# Fitting a nanobody to a GNAT acetyltransferase

The surface this nanobody covers spans helices, strands and a loop of a GNAT family acetyltransferase from Bacteroidales, and mixes hydrophobic side chains with polar and charged ones.

Target sequence: MYPIKLQKTGMLTIQKVTVADCELINKMAGEVFPATYKEILSPEQLDYMMDWMYAPENIRKQMEEEGHVYFIAYKEGKPCGYVSVQQQEKDIFHLQKIYVLPHFQGSHCGSFLFKEAIKYIKEIHPEPCLMELNVNRNNKALQFYQHMGMRKLREGDFPIGNGYYMNDYIMGLDI

Starting nanobody: QVQLQESGGGLVQPGGSLRLSCAASGTRVYRNLMGWYRQAPGKERELVASIFYLGNTEYAESVEGRFTISRDNVKNTLYLQMNSLKPEDTAMYYCRDEDRDSWGQGTQVTVSS

Numbering runs sequentially along each chain, without an antibody scheme, and residues belong to the binder unless assigned to the target. Initially, the CDR1 loop lies near target Glu89, while CDR2 reaches target Trp52 and the stretch from Phe158 to Asn162.

Every structure and binding outcome here is computed, and nothing is measured. Each round applies substitutions to the reference, the best design so far.

## Round 1: glutamine in place of Tyr53, lysine in place of Glu58

Problem. Which is predicted to bind more tightly, this variant or the starting design?

Solution. The variant, which becomes the reference. Gln53 keeps the tyrosine's contact with target Phe158 but leaves target Pro159. Lys58 hydrogen-bonds to target Asn162, whose backbone the glutamate bonds to. The pose also shifts, giving Arg28 a salt bridge and Tyr30 a hydrogen bond to target Glu89 at the cost of some other CDR1 contacts, so the benefit may be indirect.

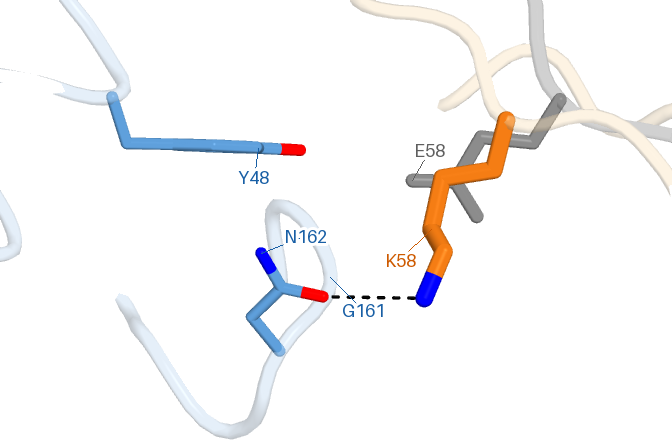
Lysine (orange) in place of Glu58 (gray), near target Tyr48, Gly161 and Asn162 (blue). Here and below, any dashes link polar atoms that lie close in one sampled model; a bond that most other predictions lack is treated as absent in the text.

## Round 2: alanine in place of Asn56, leucine in place of Arg100

Problem. What happens to predicted binding?

Solution. It likely goes up, and both substitutions carry forward. Ala56 gives up hydrogen bonds to target Tyr48 and the target Ile160 backbone, yet still rests against target Trp52 and Ile160, plausible neighbors for a methyl group. Framework Ser70 gains contact with target Glu66. Position 100 has no lasting contact either way, though its contribution cannot be excluded.

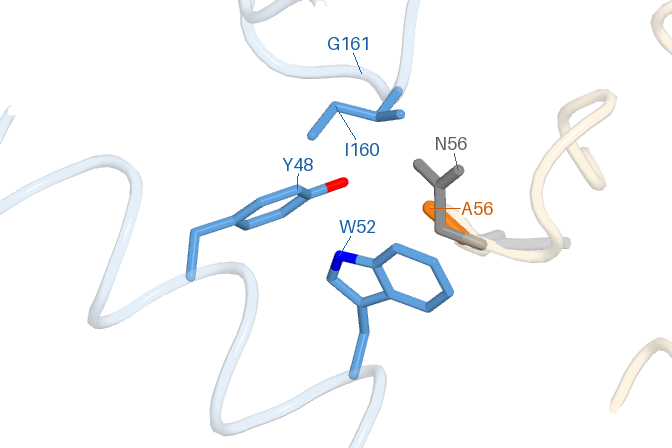
Alanine in place of Asn56, near target Tyr48, Trp52 and Ile160.

## Round 3: asparagine in place of Phe52, tryptophan in place of Ala56

Problem. Is this pair expected to enhance or reduce affinity?

Solution. It is expected to reduce it sharply. Phe52 covers target Pro159, Ile160 and Gly161, whereas asparagine only grazes the proline. Trp56 gains target Tyr48 but loses target Ile160, and framework contacts with target Lys61 and Glu66 disappear. The missing ring, the added bulk or both may be responsible.

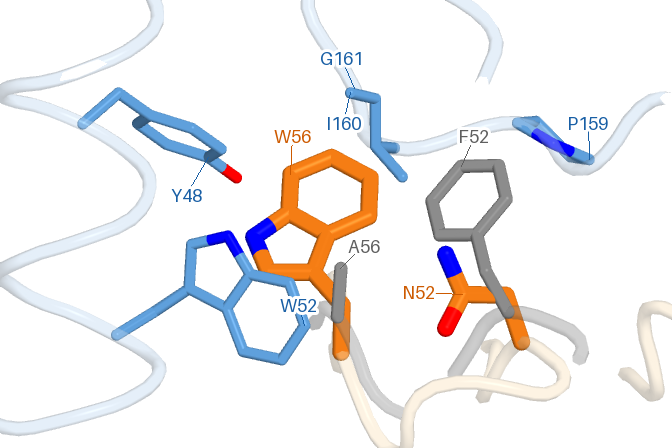
Asparagine in place of Phe52 and tryptophan in place of Ala56, near target Trp52 and Pro159.

## Round 4: glutamate in place of Ile51, valine in place of Phe52

Problem. Is this pair harmful or helpful to the modelled complex?

Solution. Very harmful, and no reliable pose emerges. Valine probably cannot match the ring's reach across target Pro159 to Gly161, and Glu51 could repel target Glu66, which the isoleucine just brushes.

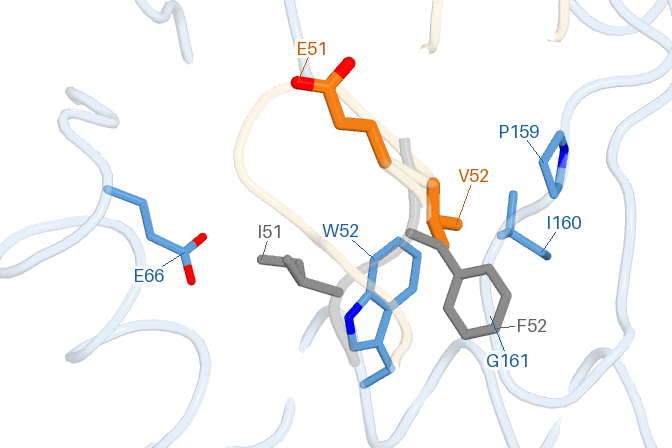
Glutamate in place of Ile51 and valine in place of Phe52, near target Glu66 and Pro159.

## Round 5: threonine in place of Tyr30, tyrosine in place of Leu54

Problem. Is the nanobody predicted to bind better?

Solution. No, far worse, and its placement becomes uncertain. Threonine may fall short of target Gln88 and Glu89, which Tyr30 contacts. Tyr54 may crowd the hydrophobic patch that leucine occupies, formed by target Trp52, Phe158, Ile160 and Met166.

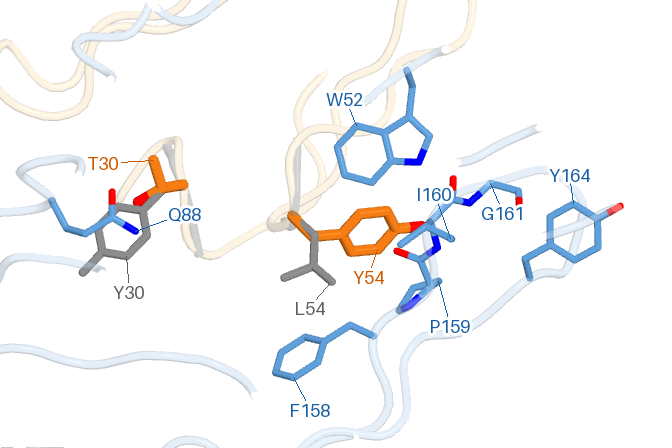
Threonine in place of Tyr30 and tyrosine in place of Leu54, overlaid on the reference pose near target Gln88 and Trp52.

## Round 6: arginine in place of Tyr30, tyrosine in place of Phe52

Problem. Would this pair be a step backward?

Solution. Yes, predicted binding worsens. Arg30 exchanges a hydrogen bond to target Glu89 for a salt bridge, and Tyr52 keeps the phenylalanine's partners. These contacts do not explain the decline, and show that a new salt bridge guarantees nothing.

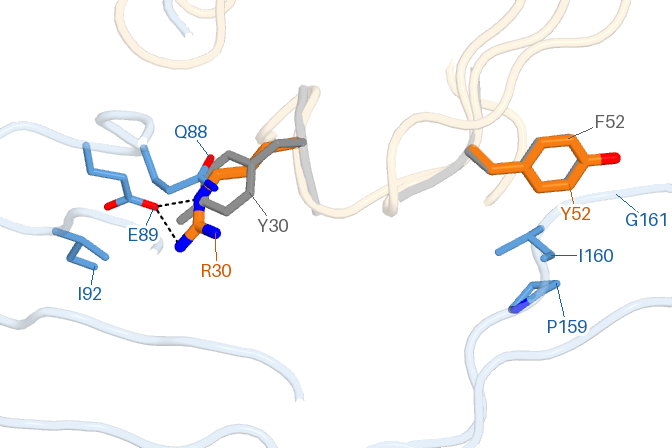
Arginine in place of Tyr30 and tyrosine in place of Phe52, near target Glu89 and Pro159.

## Round 7: leucine in place of Ile51, isoleucine in place of Phe52

Problem. Which is predicted to bind more tightly, variant or reference?

Solution. The reference, by far; the variant has no dependable pose. Both positions stay hydrophobic, which suggests that shape matters. A branched chain may cover target Pro159 to Gly161 less well than a flat ring.

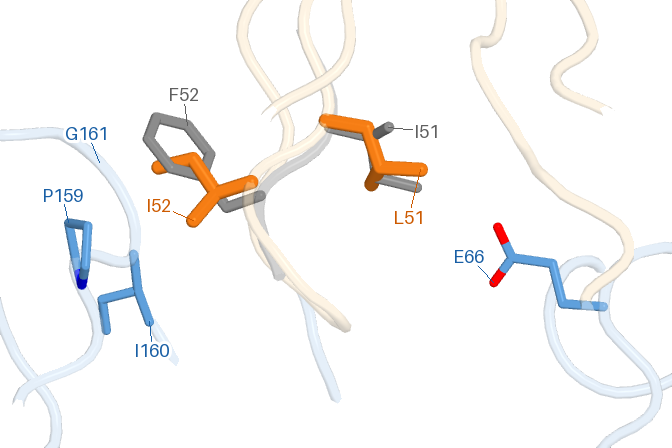
Leucine in place of Ile51 and isoleucine in place of Phe52, overlaid on the reference pose near target Glu66 and Pro159.

## Round 8: leucine in place of Phe52, aspartate in place of Leu54, lysine in place of Gly55

Problem. What happens to computed binding?

Solution. It likely falls steeply, and the nanobody cannot be placed reliably. Besides removing the ring at 52, the variant puts a charge where Leu54 meets the hydrophobic patch and a long side chain where Gly55 skims target Trp52. Any of these could hurt.

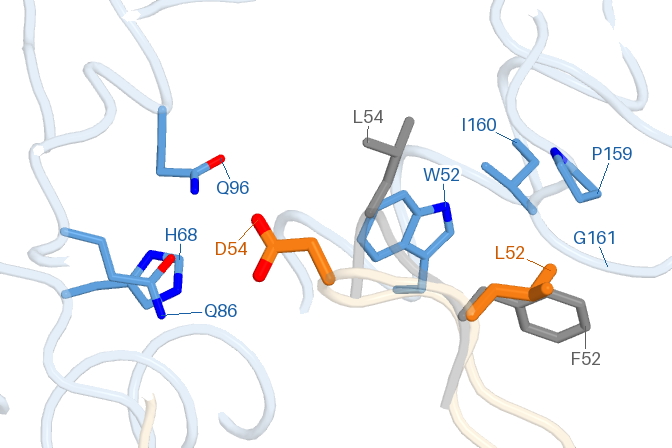
Leucine in place of Phe52 and aspartate in place of Leu54, overlaid on the reference pose near target Trp52 and Pro159.

## Round 9: asparagine in place of Arg31, tyrosine in place of Ile51, valine in place of Gln53

Problem. Are these substitutions expected to enhance or reduce affinity?

Solution. A large reduction is expected, with no trustworthy pose. Neutral asparagine cannot keep Arg31's salt bridge to target Glu89. The other substitutions may distort CDR2, where Gln53 rests on target Phe158.

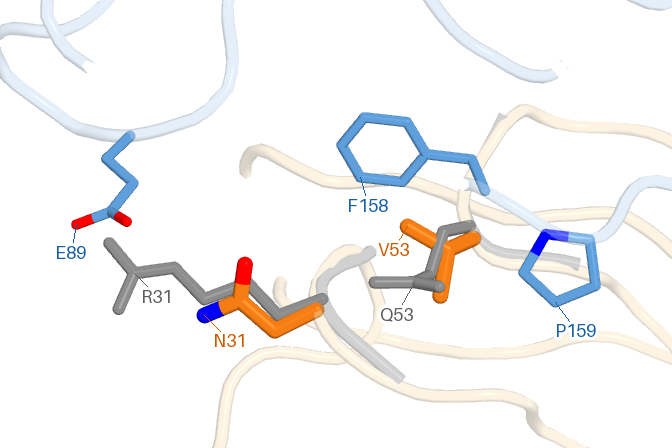
Asparagine in place of Arg31 and valine in place of Gln53, overlaid on the reference pose near target Glu89 and Phe158.

## Round 10: valine in place of both Gly55 and Ala56

Problem. Does this harm or help the predicted complex?

Solution. It harms it greatly, leaving the pose unresolved. Both small residues lie beside target Trp52. Branched valines may crowd that ring or restrict backbone angles that glycine allows.

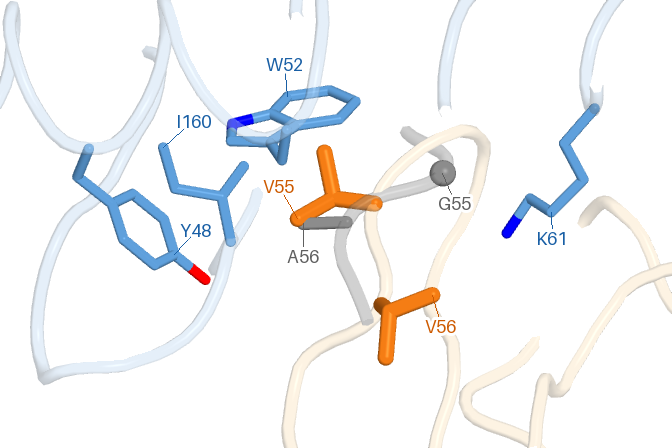
Valine in place of Gly55 and Ala56, overlaid on the reference pose near target Trp52 and Ile160.

## Round 11: tyrosine in place of Gln53, glycine in place of Asp101

Problem. Is modelled binding any better?

Solution. No, far worse, without a convincing pose. The contacts offer no explanation: Asp101 has no steady partner on the target, and Tyr53 touches target Phe158 in the starting design just as glutamine does in the reference.

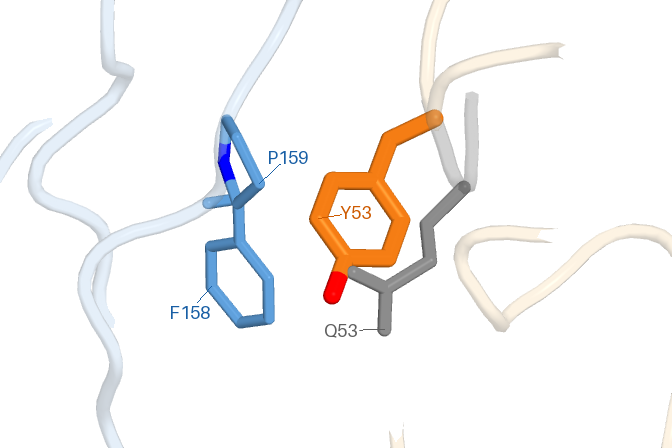
Tyrosine in place of Gln53, near target Phe158 and Pro159.

## Round 12: leucine in place of Phe52, tyrosine in place of both Leu54 and Ala56

Problem. Would these substitutions set the binder back?

Solution. Yes, predicted binding worsens greatly. Tyr54 adds hydrogen bonds to target Asn134 and Asp168, Tyr56 reaches target Tyr48 and Gly161, and Arg31 gains a salt bridge to target Glu132. However, Leu52 loses target Gly161, and framework contacts with target Lys61 and Glu66 vanish. As in round 3, a large ring at 56 may lever the framework away.

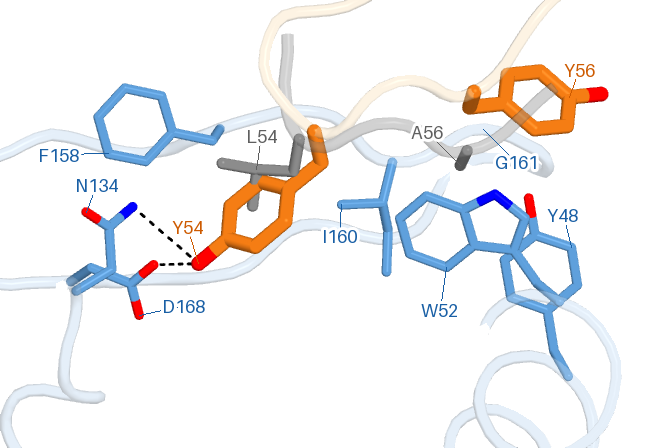
Tyrosine in place of Leu54 and Ala56, near target Tyr48, Asn134 and Asp168.

## Round 13: serine in place of both Arg31 and Leu54, arginine in place of Lys58

Problem. Is the variant or the reference expected to bind more tightly?

Solution. The reference, by a wide margin; the variant's placement is uncertain. Short, polar serines can replace neither the salt bridge to target Glu89 nor leucine's hydrophobic bulk. Whether Arg58 could keep the bond to target Asn162 is unknown.

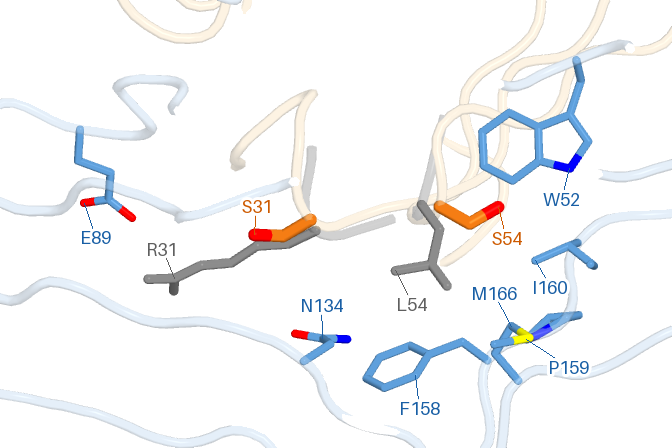
Serine in place of Arg31 and Leu54, overlaid on the reference pose near target Glu89 and Phe158.

## Round 14: glutamate in place of Arg28, tyrosine in place of Phe52

Problem. What becomes of predicted binding?

Solution. It likely drops a long way, and no firm pose remains. Arg28 bonds to the backbone of target Gln88 and lies against target Glu89, so reversing its charge plausibly causes repulsion. Tyr52 preserves its contacts in round 6, making it the weaker suspect.

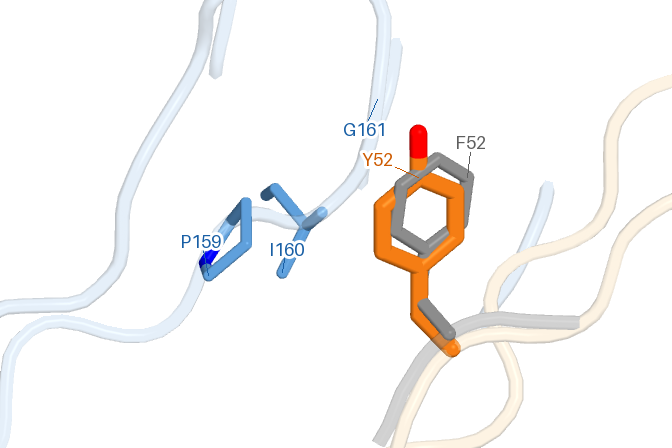
Tyrosine in place of Phe52, overlaid on the reference pose near target Pro159, Ile160 and Gly161.

## Round 15: glutamate in place of Leu54, aspartate in place of Gly55, glycine in place of Ala56

Problem. Should we expect enhanced or reduced affinity?

Solution. Greatly reduced affinity is expected, with no credible pose. Burying neighboring carboxylates against the hydrophobic patch would probably be costly, and Gly56 lacks the methyl group that alanine offers target Trp52 and Ile160.

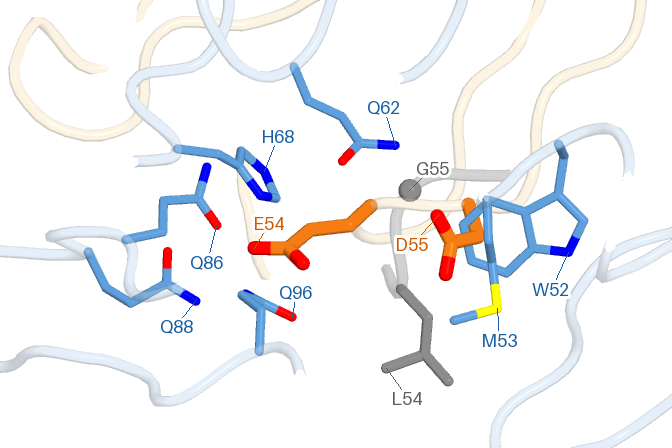
Glutamate in place of Leu54 and aspartate in place of Gly55, overlaid on the reference pose near target Trp52 and Met53.

## Round 16: isoleucine in place of Gly55, leucine in place of Lys58

Problem. Is this pair harmful or helpful to the computed complex?

Solution. Severely harmful, and the binding geometry is unclear. Leucine's side chain cannot hydrogen-bond to target Asn162 as lysine's does, while isoleucine may not fit beside target Trp52.

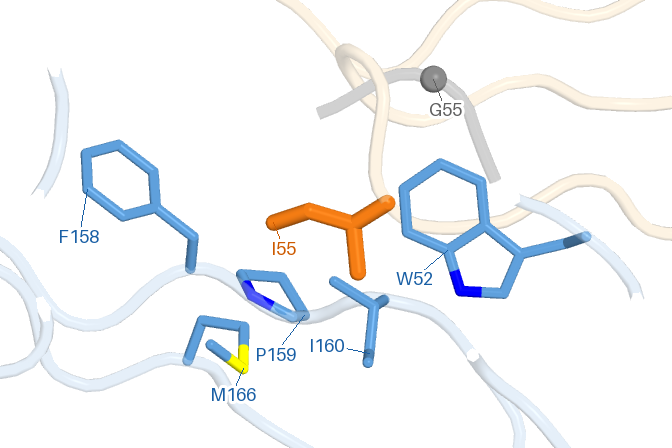
Isoleucine in place of Gly55, overlaid on the reference pose near target Trp52 and Ile160.

## Round 17: lysine in place of Arg28, isoleucine in place of Leu54

Problem. Is this variant predicted to bind better?

Solution. No, far worse. Lys28 loses the backbone bond to target Gln88 and scarcely reaches target Glu89, whose salt bridge with Arg31 also breaks. Ile54 keeps target Trp52 and Ile160 but loses target Phe158 and Met166. Preserving charge and hydrophobicity is apparently insufficient when shape changes.

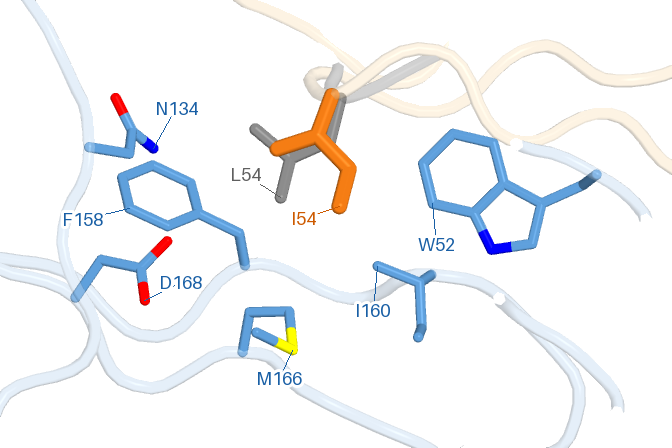
Isoleucine in place of Leu54, near target Trp52, Phe158, Ile160 and Met166.

## Round 18: methionine in place of Ile51, tyrosine in place of Phe52, serine in place of Ala56

Problem. Would this combination be a step backward?

Solution. No, it is a predicted step forward and becomes the reference. Ser56 keeps alanine's packing and restores the hydrogen bond to the target Ile160 backbone. Tyr52 still covers target Pro159 to Gly161, while Met51 only brushes target Lys61 and Glu66. The added bond is a plausible cause, but no variant isolates it.

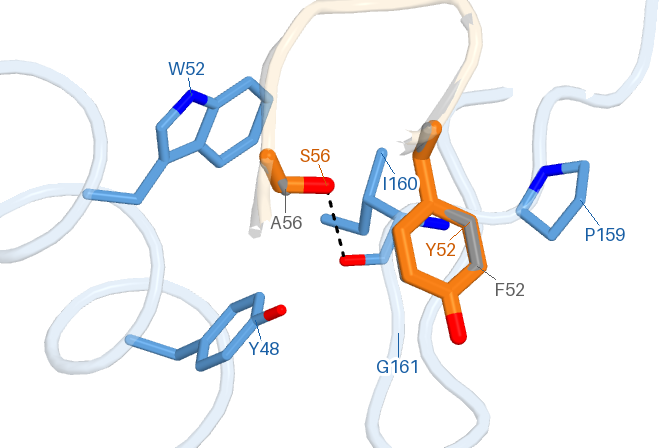
Tyrosine in place of Phe52 and serine in place of Ala56, near target Trp52, Pro159 and Ile160.

## The resulting design

The best design combines rounds 1, 2 and 18. It is predicted to bind far better than the start, with a confidently modelled interface.

Final nanobody: QVQLQESGGGLVQPGGSLRLSCAASGTRVYRNLMGWYRQAPGKERELVASMYQLGSTKYAESVEGRFTISRDNVKNTLYLQMNSLKPEDTAMYYCRDEDLDSWGQGTQVTVSS

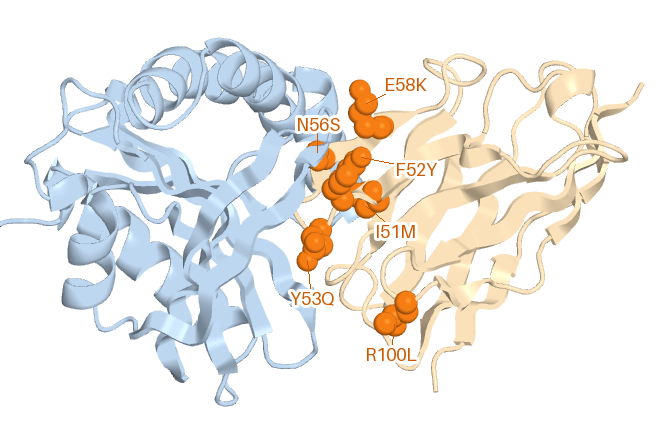
The final complex, with the target pale blue, the binder pale orange and side chains that differ from the start as orange spheres.

## What this target wants

Because the substitutions come in groups, preferences at single positions are inferences. In CDR2, the predictions favor an aromatic ring at 52 over target Pro159 to Gly161, and leucine at 54 against target Trp52, Phe158, Ile160 and Met166. They favor glycine at 55 and a small side chain, alanine or serine, at 56. Gln53 beside target Phe158 and Lys58 bonded to target Asn162 complete this part of the interface.

In CDR1, they favor Arg28, Tyr30 and Arg31, which supply positive charge and hydrogen bonds around target Gln88 and Glu89. The framework participates too, with residues 68 to 71 along target Lys61 and Glu66, and Arg19 paired with target Glu65.

The predictions argue against nonaromatic residues at 52, replacing Leu54 or Gly55, bulk at 56, and negative charge near target Glu89 or the hydrophobic patch. They favor keeping both loops and the framework seated together over adding contacts at one spot.